Student: What surface does this minibinder cover on its target, transcription elongation factor GreAB from Oceanospirillales?
Target sequence: MNKKQLTDQIVSQLQADLEVNIEAANEAREAAVHDESVPETQYDTLGLEASYLAQGQSKRVEELEMNLADYRNMIMREFDQSTALGLSALVTLENEQGEEKHLFIGPAGGGIHIDFESYTVIVITPEAPIGAALIGRHCGDSVALPQGEFEITAVS
Starting binder, 94 residues: MEEKEFSKEIKEILRKQKEKAKERIKDEWSFNEDDFDDAWEEFIELAAKSPIVKLLLKKSKKNGDGKKLLKNFLYNLALTVIKEKLKEKEKKKK

Co-folded model of the target and the binder:
Amino acid sequence: MNKKQLTDQIVSQLQADLEVNIEAANEAREAAVHDESVPETQYDTLGLEASYLAQGQSKRVEELEMNLADYRNMIMREFDQSTALGLSALVTLENEQGEEKHLFIGPAGGGIHIDFESYTVIVITPEAPIGAALIGRHCGDSVALPQGEFEITAVS
Amino acid sequence: MEEKEFSKEIKEILRKQKEKAKERIKDEWSFNEDDFDDAWEEFIELAAKSPIVKLLLKKSKKNGDGKKLLKNFLYNLALTVIKEKLKEKEKKKK
């Protein structure tokens, strides 16, 4: 798998998510201009709750902008059996049943699934439990995850 | 439109997205299923009270592109809000 193509797909997904937020804000603004019936008293009763959701929206946009910047600034590294896992590692895990997991250790975008040719890659971050368990390990190491015991069988 | 009616519509729009959000968050965090269900319901209630969501919901009824936009917007927003609520619930348990 070409890791540049993988990160391009991750970035494309983050950009699409950001554009959804921008378009939704524009559509809401347009609707508000045409709808004079929003009552000021509703304004008083919904202030804290509306503020909380608006904070969530603003936080999402900030996260996406930071995530895109993180990928622009990330240094793509190459990993082999002698290299400790870190950012930009593409990792294959395998359990005793032969079930495989393909993980990319990215600076952001945790939980994104990228379908790449014959398998799916899941993005994880170093701050997540799975990422924290992998950082510093090497190919051949075993890791205990919530889903069970896995071995690191490939790195790139 | 009343808050309960908005909540029902938002739940319908996001019917399949609840499980998608759960699976995506599970890939990074361990969480109690009941905590996720609570956080999801809290998010739906917040969304139903949001003037912005109400306006987008009205617009979404005029065309299918508006409905897809609202769904994707709410799903993206849910990912941030649910994660924050799960982090808060985890801190309180420690």

Tutor: It lies across two target helices, roughly D17 to A32 and Y52 to L64, and reaches the loops and strands around G110 and I122. The structures here are computed, and every outcome comes from comparing predicted interfaces rather than from measurement.

Student: Step one changes L to I at binder position 56, in helix 3, where the leucine rests on target E27 and A28. Does that leave affinity intact?

Tutor: No, predicted affinity drops. The isoleucine touches target A24 instead, and binder L55 loses target A32. Branching nearer the backbone probably fits this spot less well. L56 stays.

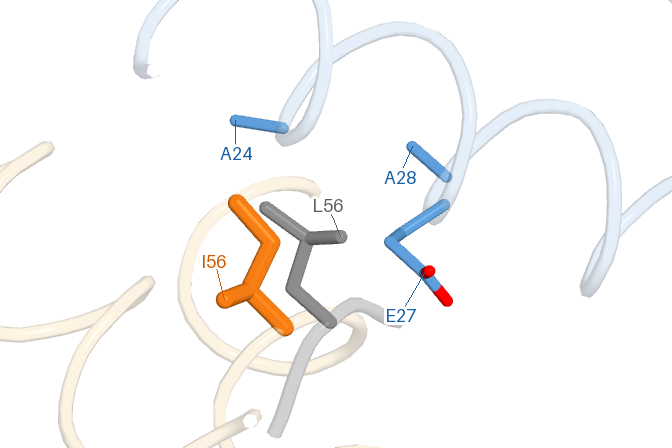
L to I at binder position 56 near target A24, E27 and A28, with the old side chain gray, the new one orange and target residues blue. Here and below, any dashes link polar atoms that lie close in one sampled model; the text follows the consensus of the predictions, so the two can differ.

Student: Binder L69, in helix 4, sits against target E23, A24 and E27. Is L to A at position 69 an improvement?

Tutor: No, it is a large predicted step backward, and no reliable binding arrangement emerges. Alanine is probably too short to cover that patch, so L69 stays.

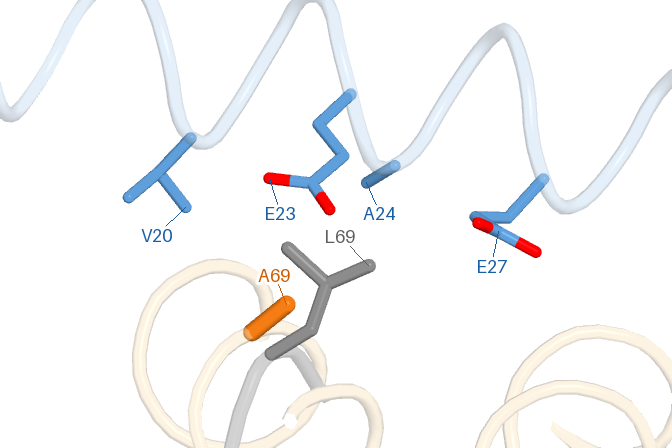
L to A at position 69, overlaid on the earlier pose, with target V20, E23, A24 and E27.

Student: Binder L77, also in helix 4, meets target L53, G56 and Q57. Does L to I at position 77 improve complementarity?

Tutor: Yes, predicted binding improves, and I77 enters the working design. It touches the same three residues, so its own contacts don't explain the gain. It may settle the binder differently, since binder R24 gains a hydrogen bond to the target's G110 backbone, and binder N76 one to target N21.

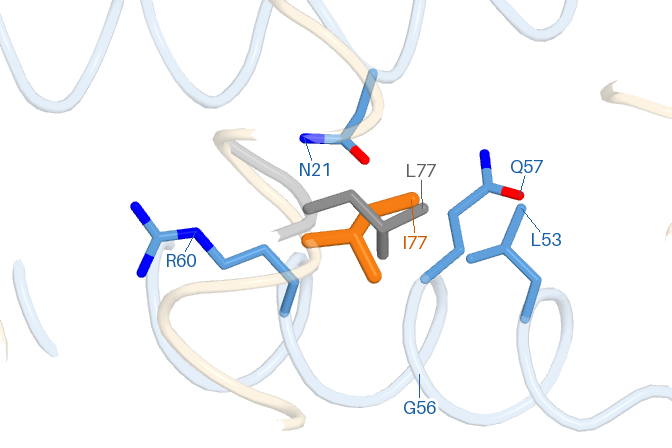
L to I at position 77, with target N21, L53, G56, Q57 and R60.

Student: Binder E28, in helix 1, lies on target G110, near the like-charged E63. Is E to N at position 28 likely to gain or lose affinity?

Tutor: Likely neither; predicted affinity holds. Asparagine sheds the charge, keeps G110, adds target A128 and hydrogen-bonds to the V123 backbone. Binder N76 loses its bond to target N21, however, so gains and losses may cancel. E28 stays.

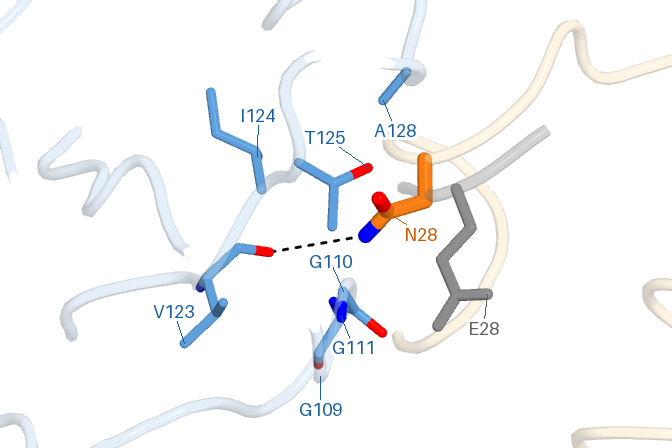
E to N at position 28, with target G109 to G111, V123 to T125 and A128.

Student: Binder I77 covers target L53, G56 and Q57. Does I to E at position 77 weaken or strengthen binding?

Tutor: It weakens predicted binding. Glutamate leaves all three and only grazes target N21 and R60. That patch seems to suit a hydrocarbon side chain better than a charged one, so I77 stays.

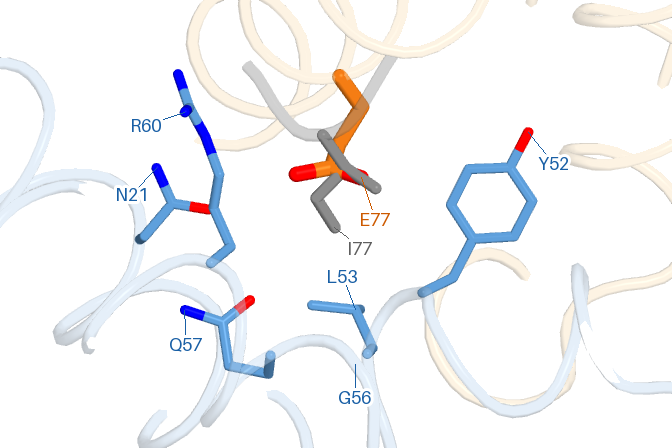
I to E at position 77, with target N21, Y52, L53, G56, Q57 and R60.

Student: Binder N76, in helix 4, touches target D17 and hydrogen-bonds to N21 and R60. Does N to Y at position 76 leave affinity intact?

Tutor: No, predicted affinity falls sharply, with no dependable pose. A bulky ring probably cannot reproduce the amide's bonds in this polar site. The change is dropped.

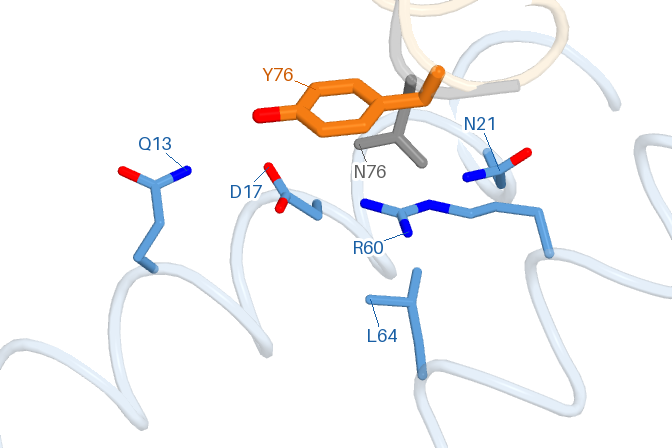
N to Y at position 76, overlaid on the earlier pose, with target Q13, D17, N21, R60 and L64.

Student: Starting from the same asparagine, bonded to target N21 and R60, is N to Q at position 76 an improvement?

Tutor: Yes, a predicted improvement, and Q76 joins the working design. Glutamine hydrogen-bonds to both D17 and R60 while resting against N21. An amide can donate and accept hydrogen bonds, and the extra carbon likely helps it bridge the acidic and basic partners.

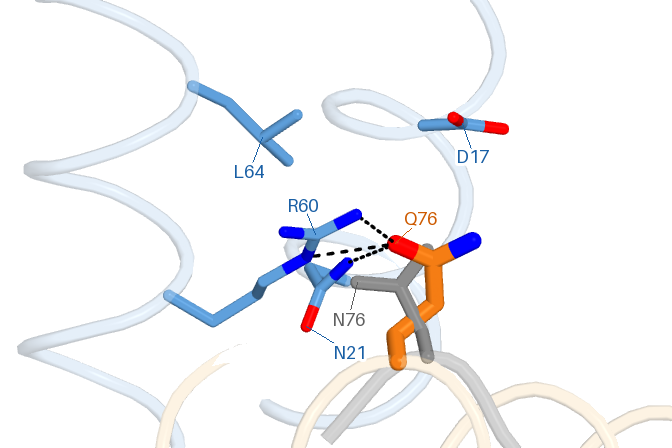
N to Q at position 76, with target D17, N21, R60 and L64.

Student: With binder Q76 linking target D17 and R60, does Q to L at position 76 improve complementarity?

Tutor: No, predicted binding worsens greatly, and the complex has no trustworthy arrangement. Leucine is fairly close in size but its side chain cannot hydrogen-bond, which suggests that filling the space is insufficient. Q76 stays.

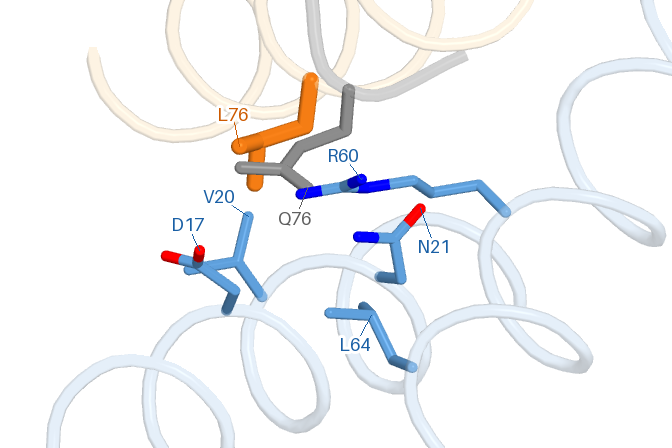
Q to L at position 76, with target D17, V20, N21, R60 and L64.

Student: This step combines K to R at position 26 with F to E at position 73. Binder K26, in helix 1, grazes target A128 and P129, while F73, in helix 4, lies on A24 and Q57. Is affinity likely to rise or fall?

Tutor: It is predicted to fall a long way, with no reliable pose, so neither change is kept. Swapping a well-packed ring for a charge is the more obvious suspect, but neither change is tested alone.

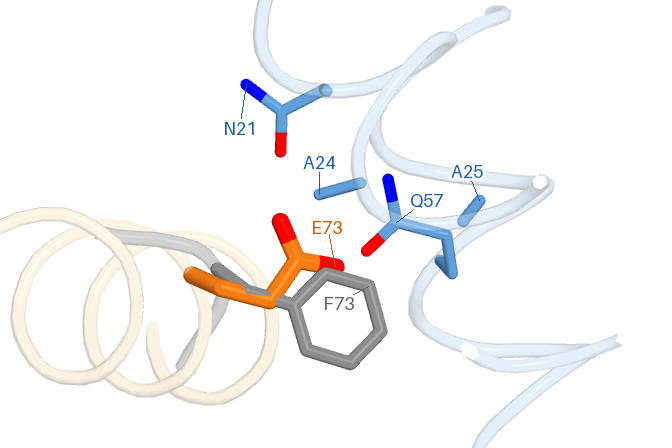
F to E at position 73, with target N21, A24, A25 and Q57.

Student: Binder E84, in helix 4, forms a salt bridge with target K59. Does E to D at position 84 weaken or strengthen binding?

Tutor: It weakens predicted binding, so E84 stays. Aspartate keeps the bridge, but binder E28 loses its contacts with target G109 and T125. Holding the bridge with a shorter side chain might shift the binder, though the local contacts leave this unexplained.

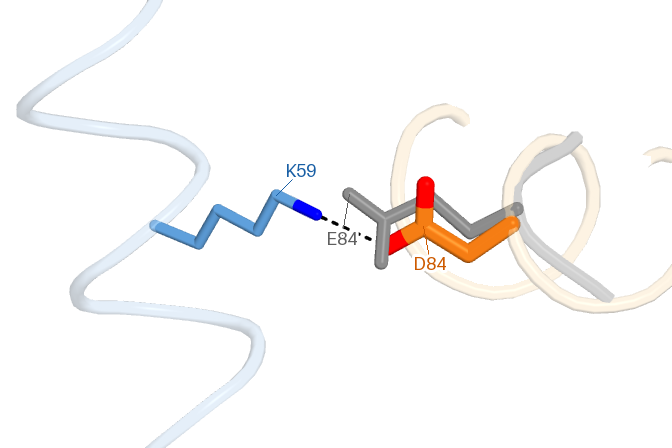
E to D at position 84, with the old binder overlaid on the new pose, beside target K59.

Student: Next come W to I at position 29 and N to K at position 72. Binder W29, in a loop, rests on target E127, and N72, in helix 4, only brushes V20. Is affinity left intact?

Tutor: Predicted affinity actually increases, and both changes enter the working design. I29 only skims target E127, A128 and P129, while K72 lies against V20. Lysine's long hydrocarbon stem may cover the valine better, but the credit cannot be divided between the two.

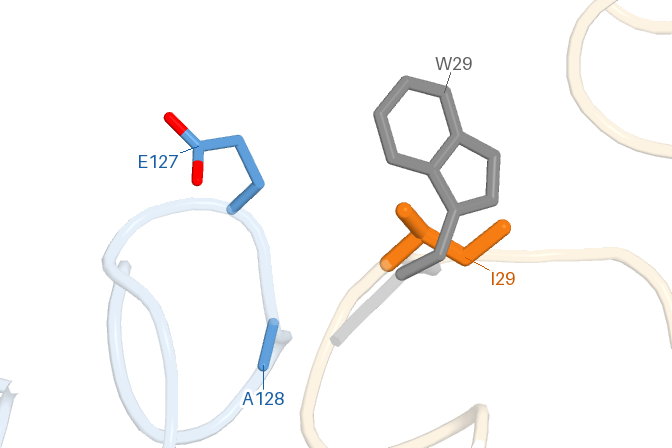
W to I at position 29, with target E127 and A128.

Student: Binder S30, in that same loop, touches target P129. Is S to E at position 30 an improvement?

Tutor: No, it is predicted to be on par. Glutamate touches P129 too and finds no new partner, so its charge probably adds little. S30 stays.

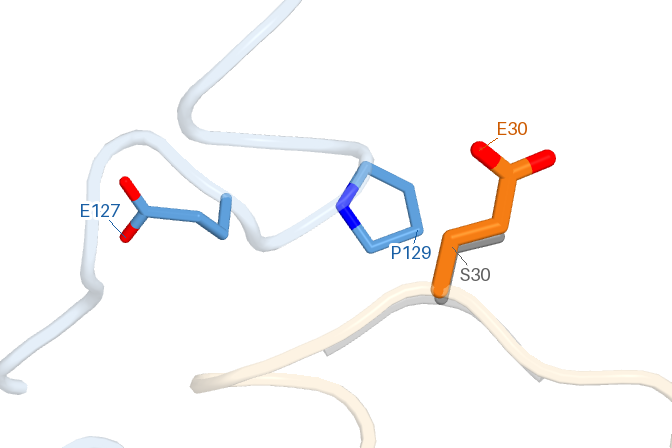
S to E at position 30, with target E127 and P129.

Student: In the current working design, binder E84 only grazes target K59. Does E to D at position 84 improve complementarity in this setting?

Tutor: No, predicted binding is unchanged, and E84 stays. Aspartate also just grazes K59. The same change is costly in step ten, where a salt bridge is present, so length may matter only when this residue is engaged.

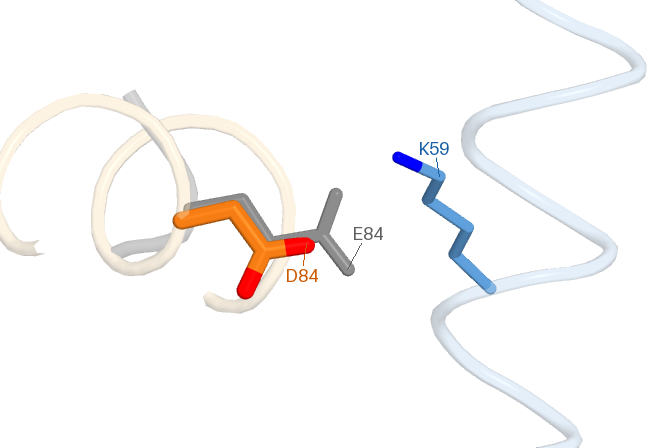
E to D at position 84, beside target K59.

Student: Consider E to N at position 28 with P to R at position 51. Binder E28 now hydrogen-bonds to target G109, G110 and T125, and P51, in helix 3, rests on target L46. Is a gain or loss likely?

Tutor: Likely neither; computed affinity holds, and neither change is kept. N28 retains the bonds to G110 and T125, losing G109 but also the like-charge pairing with E63. R51 leaves L46 and skims target V38. Both changes may be tolerated, or their effects may offset.

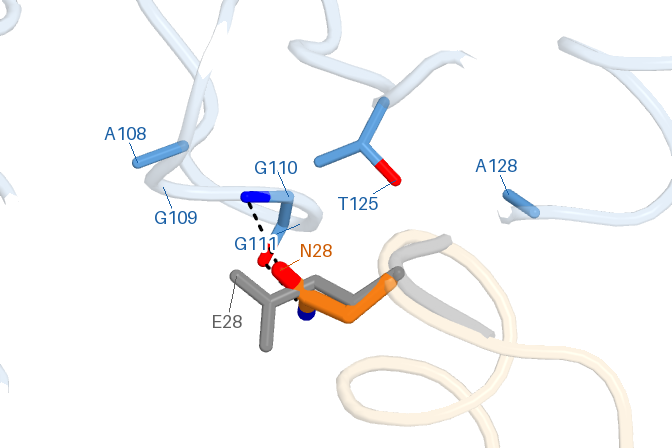
E to N at position 28, with target A108 to G111, T125 and A128.

Student: Binder S7, in helix 1, has no lasting contact with the target. Does S to Q at position 7 weaken or strengthen binding?

Tutor: Neither; predicted binding is steady. Glutamine makes no lasting contact either, presumably because it is too far away. S7 stays.

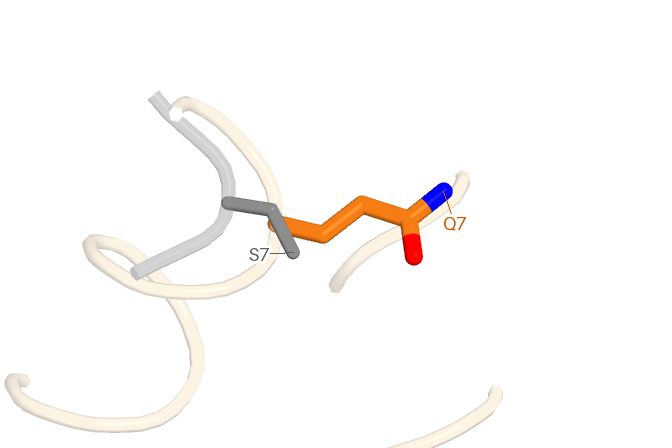
S to Q at position 7, with no target residue close enough to draw.

Student: Which design comes out best overall?

Tutor: The one from step eleven, carrying I29, K72, Q76 and I77. It is predicted to bind far better than the start, with a confidently modelled interface.
Final sequence: MEEKEFSKEIKEILRKQKEKAKERIKDEISFNEDDFDDAWEEFIELAAKSPIVKLLLKKSKKNGDGKKLLKKFLYQIALTVIKEKLKEKEKKKK

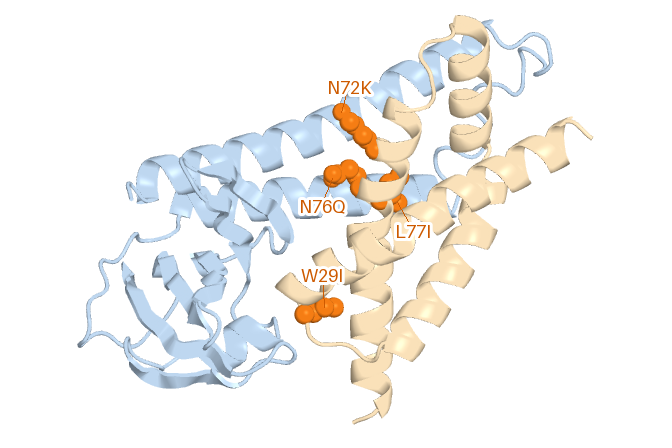
The final complex, with the target pale blue, the binder pale orange and side chains that differ from the start as orange spheres.

Student: So what does this target want from a binder?

Tutor: The predictions favor hydrophobic side chains along its two helices: binder L56 on target E27 and A28, L69 on E23, A24 and E27, and I77 on L53, G56 and Q57. Shape matters, with leucine preferred at 56 and isoleucine at 77. Binder F73, on target A24 and Q57, is probably worth keeping too. Position 76 needs an amide, preferably glutamine, between target D17 and R60. I29 and K72 are favored as a pair, while positions 7, 28 and 30 tolerate the polar replacements tried.

The predictions argue against shrinking 69, putting an acid at 77, placing a ring or purely hydrophobic side chain at 76, combining R26 with E73, and shortening 84 while it bridges to target K59.